# Fitting a minibinder to an acyl carrier protein

The surface this binder covers is mostly helical: a greasy patch of methionine, isoleucine and leucine, bordered by serines, threonines and lysines. It belongs to an acyl carrier protein from Hyphomicrobiales. All structures and binding effects here are predicted by computation, and none is measured.

Target: MSELETTIRHHIAATAKPAQIAPDSIDLDVDLKQEFGISSMKMILLMTTLCKELGVTLSSFDERDLAGINSAGDLIRAFEKAREGVAS

Starting binder: SEVEIFSVEADDDDEVKEGLEELVKNLAENLKLEDDDVLSVNLKGVDKNGREHTQVRKYRYRDGRLVEEDVDPLDKDFVVHKLIIRLRRRERQ

The 93-residue binder meets the target with its first strand, its first helix and the loop between them. Each round edits the current lead, initially the starting binder. Residues belong to the binder unless marked as the target's.

## The loop and the first helix

Problem: Asp11 forms a salt bridge with target Lys33 and hydrogen bonds with target Ser40, while Glu68 makes no steady contact. Suppose someone swapped in p.Asp11Glu and p.Glu68Leu. Would that be an upgrade for binding?

Solution: Yes, a predicted upgrade, and this becomes the current lead. Glu11 keeps those bonds and adds packing against target Ser40, while Glu15 gains a salt bridge to target Lys17. Leu68 stays out of contact. The longer acid may fit better, though neither edit is tested alone.

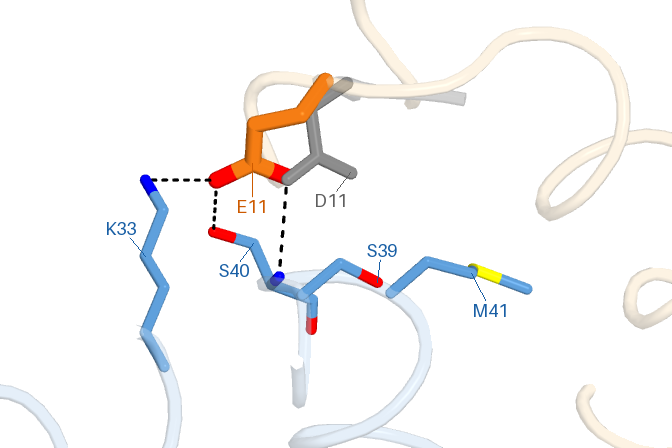
Close-up of p.Asp11Glu near target Lys33 and Ser40, with the old side chain in gray laid onto the new pose, the new one in orange and target residues in blue. Throughout, dashed lines are the polar contacts of just the one model drawn; only those that persist from model to model count as bonds in the text.

Problem: Glu15 pairs with target Lys17 and Lys42 and hydrogen bonds to target Ser39. Glu29 grazes target Lys52, and Leu83 grazes target Met41. Do p.Glu15Arg, p.Glu29Arg and p.Leu83Ala damage the interface?

Solution: Yes, predicted binding suffers badly, and the lead stands. No reliable bound arrangement emerges, so there are no new contacts to inspect. Placing arginines opposite lysines plausibly turns attraction into repulsion.

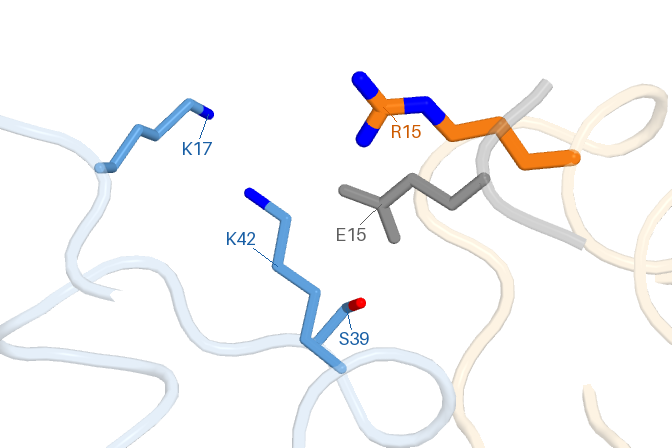
Position 15 under p.Glu15Arg, with target Lys17, Ser39 and Lys42.

Problem: Leu27 brushes target Thr48 and Leu58, and Asn30 hydrogen bonds to the backbone of that threonine. Do p.Leu27Tyr and p.Asn30Tyr leave binding better or worse than in the current lead?

Solution: Far worse, by prediction, so both are dropped. Tyr27 packs against target Thr48 and Leu58, and Tyr30 reaches target Cys51 and the stretch from Val56 to Leu58. Yet Glu11 loses its packing, and Leu23 leaves target Ile44. The bulky rings may win local contacts by unseating the rest.

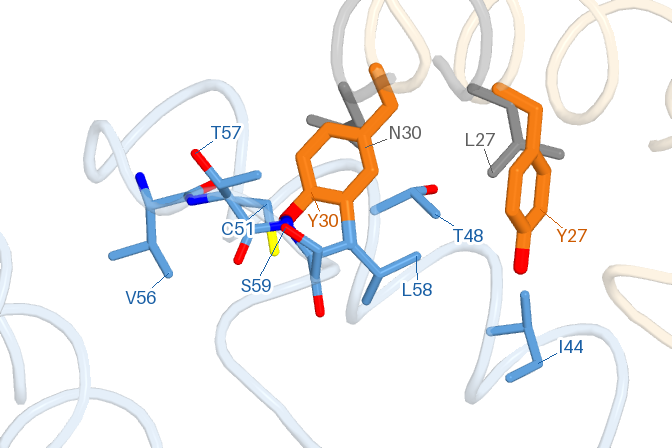
Edits p.Leu27Tyr and p.Asn30Tyr beside target Thr48, Cys51 and Leu58.

Problem: Gly19 only skims target Met41 and Leu45, as Leu27 does target Thr48 and Leu58. Asn26 hydrogen bonds to target Thr48 and Thr49. What do p.Gly19Glu, p.Asn26Ala and p.Leu27Met do to binding?

Solution: They impair predicted binding and are set aside. Glu19 pairs with target Lys42 and Met27 leans on target Leu58, but Ala26 cannot make the side-chain hydrogen bonds. That loss, or a charge beside target Leu45, may outweigh the gains.

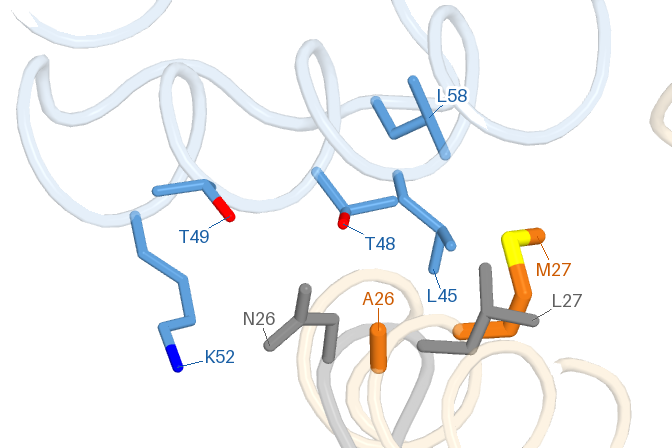
Edits p.Asn26Ala and p.Leu27Met near target Thr48, Thr49 and Leu58.

## The central patch and its borders

Problem: Val8 rests on target Ser40 and Ile44, and Glu29 is just in reach of target Lys52. Might a variant with p.Val8Gly and p.Glu29Asp bind more poorly?

Solution: Yes, much poorer binding is expected, and the lead is unchanged. Gly8 hardly meets target Ser40, and the shorter Asp29 has no steady partner. Glycine probably leaves a gap over target Ile44 and loosens the strand.

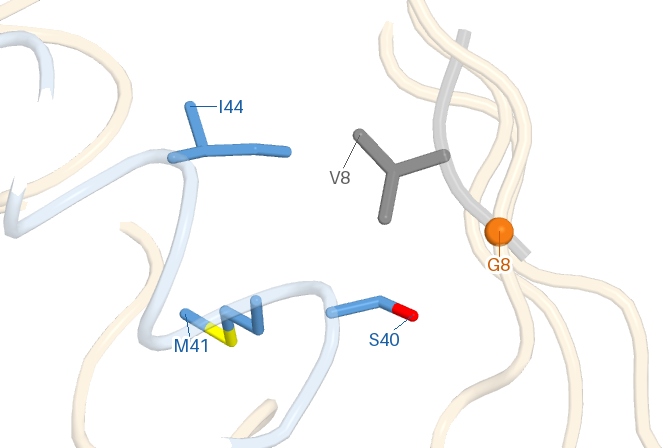
The p.Val8Gly site facing target Ser40, Met41 and Ile44.

Problem: Glu15 bonds with target Lys17, Ser39 and Lys42, while Leu23 lies across target Met41, Ile44 and Leu45. Would swapping in p.Glu15Leu and p.Leu23Tyr be an upgrade?

Solution: No, the prediction is a steep downgrade, and neither stays. The complex has no trustworthy model. Leucine cannot form the salt bridges, and tyrosine may fit the central patch poorly; either could be responsible.

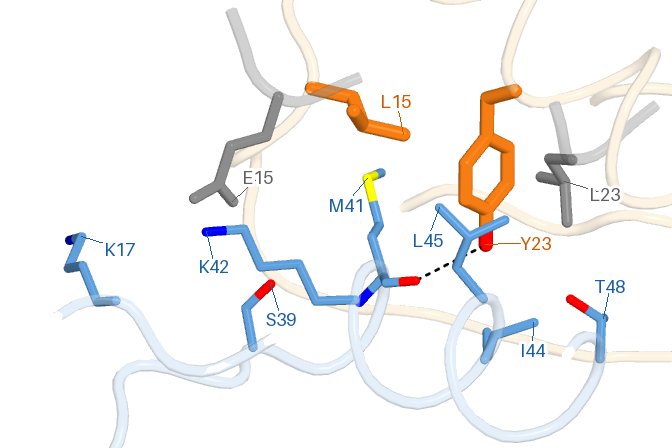
Edits p.Glu15Leu and p.Leu23Tyr with target Lys17, Lys42, Ile44 and Leu45.

Problem: Asn26 hydrogen bonds to target Thr48 and Thr49, and Asn30 to the backbone of the former. Can you tell whether p.Asn26Ile and p.Asn30Thr harm the interface?

Solution: Yes, modelled binding suffers greatly, so the asparagines remain. Ile26 touches target Thr48 and Thr30 touches target Cys51, but the hydrogen bonds vanish. This polar border seems to favor amides, and both replacements branch close to the backbone, which helices tend to dislike.

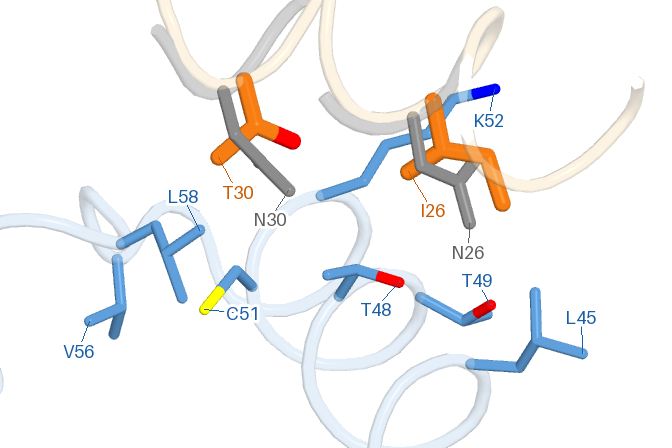
Edits p.Asn26Ile and p.Asn30Thr opposite target Thr48, Thr49 and Cys51.

Problem: Glu11 grips target Lys33 and Ser40, Leu20 grazes target Met41, and Glu22 sits against target Leu45. Is binding better or worse with p.Glu11Ser, p.Leu20Ile and p.Glu22Asp?

Solution: Predicted binding is much worse, and the lead holds. Ser11 only brushes target Lys33 and Ser39, Ile20 still grazes the methionine, and Asp22 loses contact. The likeliest cost is at position 11, where serine lacks both charge and reach.

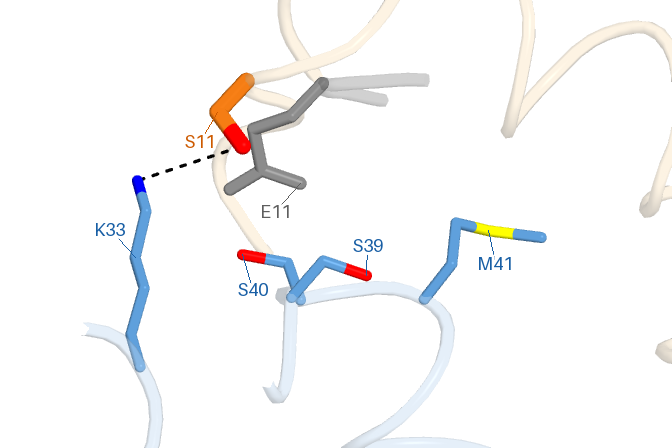
Edit p.Glu11Ser near target Lys33, Ser39 and Ser40.

Problem: Glu4 has no steady partner, Val8 contacts target Ser40 and Ile44, and Gly19 skims target Met41 and Leu45. How do p.Glu4Arg, p.Val8Ile and p.Gly19Ile affect binding?

Solution: They enhance predicted binding, and all three enter the current lead. Ile8 extends to target Met41, and Ile19 packs against target Met41 and Lys42. Arg4 makes no steady contact, and Glu15 lets go of target Lys17. Burying more of the methionine is a plausible benefit, though the credit cannot be divided.

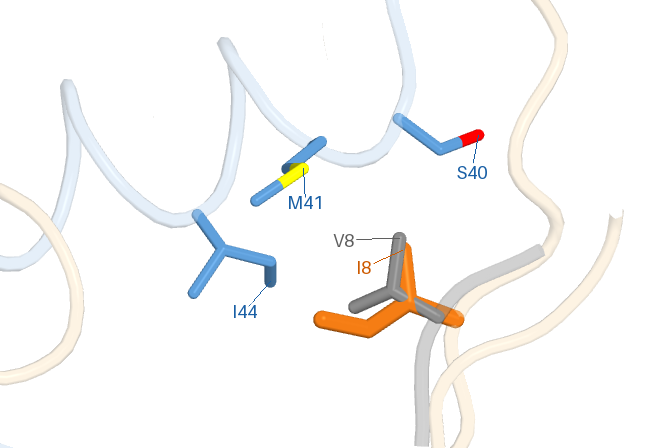
Edit p.Val8Ile against target Ser40, Met41 and Ile44.

## The strand, loop and helix around the target's methionine

Problem: Ala10 makes no lasting contact, and Leu27 now rests on target Thr48. Might p.Ala10Val with p.Leu27Ile bind more poorly?

Solution: No, binding should be similar, and the lead is retained. Val10 reaches target Met41 as Val16 loses it, and Ile27 shifts to target Leu58. Contacts appear to be traded with little net gain.

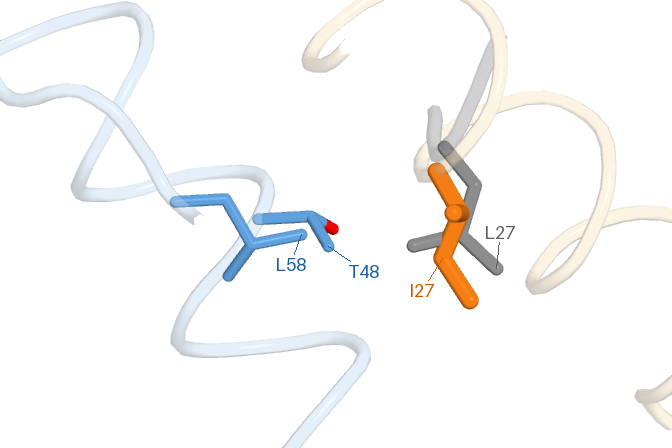
Edit p.Leu27Ile beside target Thr48 and Leu58.

Problem: Ile5 has no steady target contact, and Glu9 lightly touches target Ser40. Suppose p.Ile5Thr and p.Glu9Pro went in. Is that an upgrade?

Solution: No, it is a large computed downgrade, and the pair is discarded. Thr5 grazes target Glu63 and Pro9 packs on target Ser40, while Glu15 loses target Lys42 and Leu27 loses target Thr48. Either edit could disturb the strand and shift the binder.

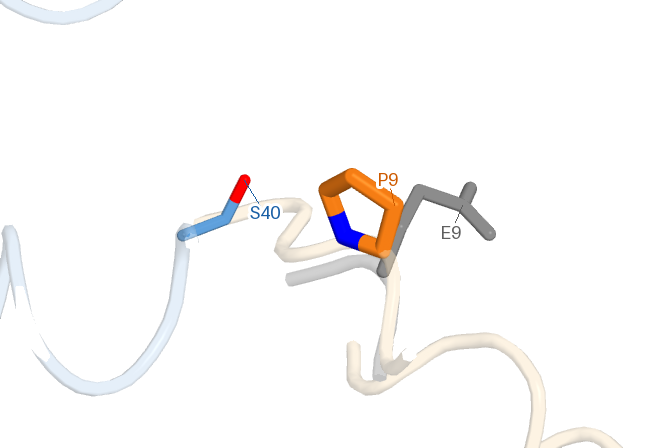
Edit p.Glu9Pro next to target Ser40.

Problem: Val16 contacts target Met41, and Leu23 covers target Ile44 and Leu45. Do p.Val16Phe and p.Leu23Gln damage the interface?

Solution: Yes, binding likely suffers severely, and the lead stays. The prediction settles on no dependable complex. Glutamine brings a polar group to a greasy surface, and phenylalanine may crowd the methionine.

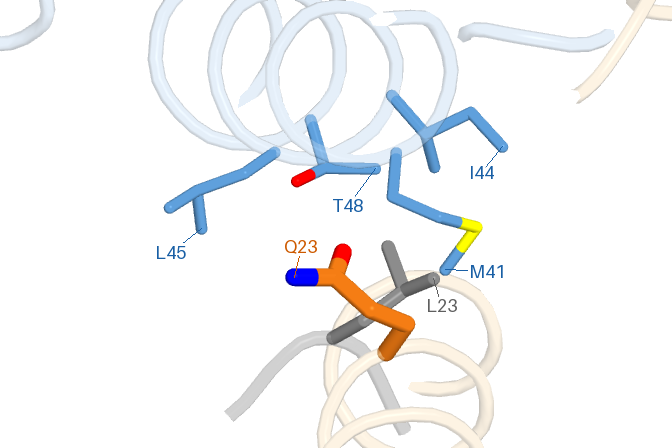
The p.Leu23Gln site with target Met41, Ile44, Leu45 and Thr48.

Problem: Glu9 brushes target Ser40, and Ala10 has no steady partner. Do p.Glu9Pro and p.Ala10Val together leave binding better or worse?

Solution: Better, by prediction, making this the current lead. Pro9 packs against target Ser40 and Val10 against target Met41, though Val16 gives up that methionine. Proline may stiffen the approach to the loop. Its acceptance here casts suspicion on p.Ile5Thr in the earlier pairing, although the edits may depend on their partners.

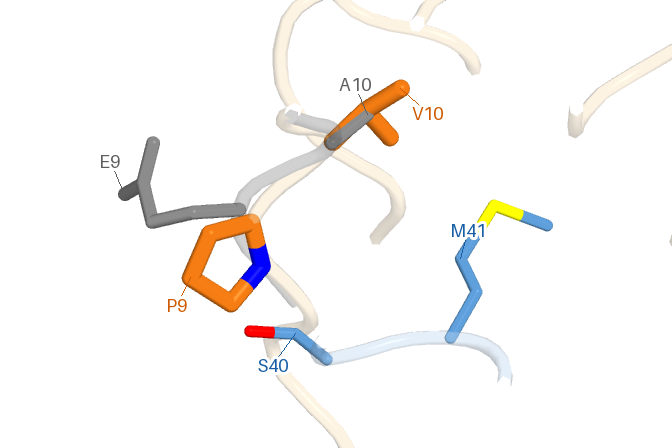
Edits p.Glu9Pro and p.Ala10Val at target Ser40 and Met41.

## The interface and the scaffold behind it

Problem: Neither Glu21, in the first helix, nor Arg89, in a loop, steadily touches the target. What do p.Glu21Pro and p.Arg89Pro do to binding?

Solution: They impair modelled binding and are left out. Neither proline contacts the target, but Phe6 loses its packing on target Ile44. A mid-helix proline breaks backbone hydrogen bonding, so the effect may pass through the binder's fold.

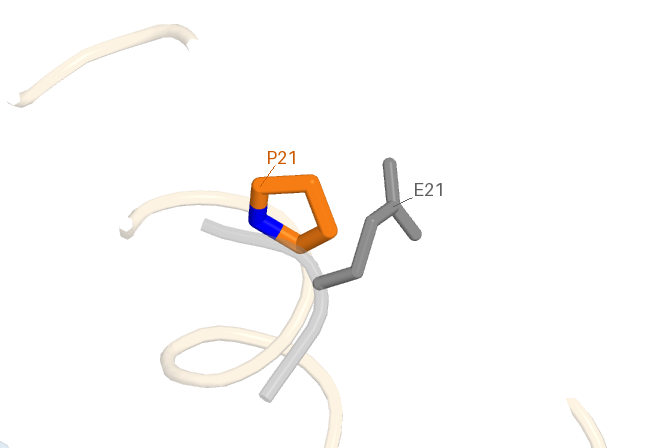
Edit p.Glu21Pro, with no target residue near enough to draw.

Problem: Glu52 and Lys82 sit on the third and fifth strands without steady target contacts. Might p.Glu52Arg with p.Lys82Leu bind more poorly?

Solution: No, similar binding is expected, and the lead carries on. Both replacements also stay out of contact, which probably explains the indifference despite small shifts elsewhere.

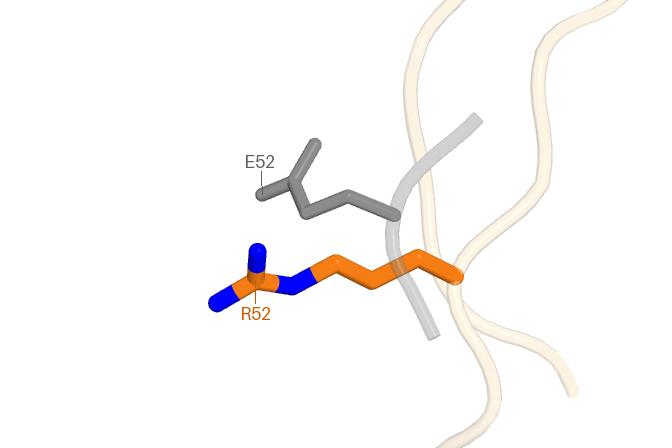
Edit p.Glu52Arg, with no target residue in drawing range.

Problem: Leu23 packs against target Ile44 and Leu45, and Leu83 now rests on target Met41. Would p.Leu23Val and p.Leu83Thr be an upgrade?

Solution: No, a predicted downgrade, so both leucines stay. Val23 touches target Met41 and Leu45 but misses target Ile44, and Thr83 barely reaches the methionine. Smaller side chains probably cover the patch less fully.

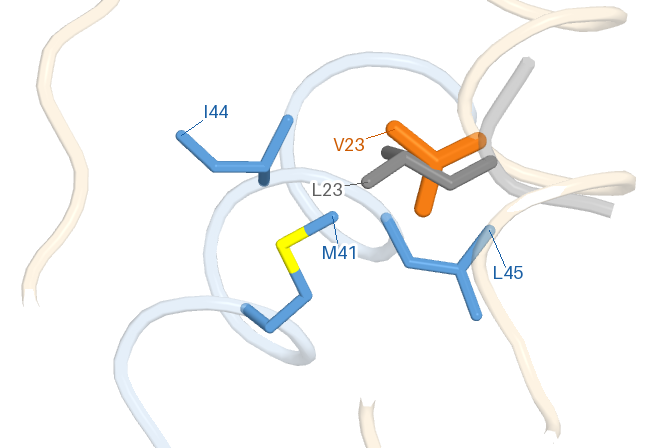
Edit p.Leu23Val facing target Met41, Ile44 and Leu45.

Problem: Asp13, at the start of the first helix, and Leu74, in a loop, make no steady target contact. Do p.Asp13Pro and p.Leu74Val hurt the interface?

Solution: No, binding likely holds, and the lead is kept. Neither new residue engages the target. Proline is generally easier to accommodate at a helix's start than in its middle, which may explain the contrast with position 21.

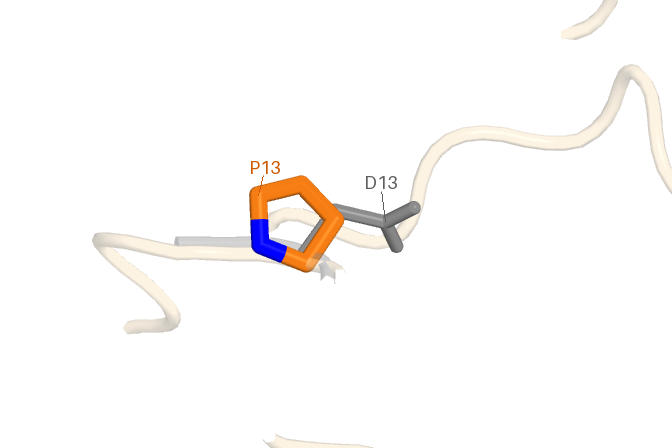
Edit p.Asp13Pro, with no target residue close enough to show.

## The whole interface

The best design is the lead from the p.Glu9Pro and p.Ala10Val round, which also carries p.Glu4Arg, p.Val8Ile, p.Asp11Glu, p.Gly19Ile and p.Glu68Leu. It is predicted to bind far better than the starting binder, with a confidently modelled interface.

Final binder: SEVRIFSIPVEDDDEVKEILEELVKNLAENLKLEDDDVLSVNLKGVDKNGREHTQVRKYRYRDGRLVLEDVDPLDKDFVVHKLIIRLRRRERQ

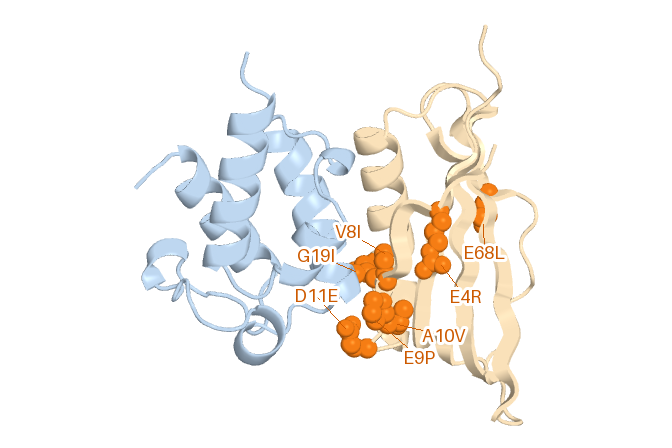
The final complex, with the target in pale blue, the binder in pale orange and side chains changed from the start as orange spheres.

The predictions favor a well-filled hydrophobic center. Ile8, Val10, Ile19 and Leu83 surround target Met41, Leu23 covers target Ile44 and Leu45, and Phe6 spans target Ile44, Leu58 and Leu66. Pro9 rests on target Ser40.

At the borders, they favor acids facing lysines: Glu11 with target Lys33, Glu15 with target Lys42 and Glu29 with target Lys52. Glu11 and Glu15 also hydrogen bond to target Ser40 and Ser39, respectively, while Asn26 and Asn30 supply amides for target Thr48.

Since edits always come in groups, the cautions are inferences. The predictions argue against removing or reversing the charges at binder positions 11 and 15, replacing Leu23, stripping the side chain from position 8, putting bulky rings at 27 and 30, giving up those two asparagines, or placing proline in the middle of the contact helix.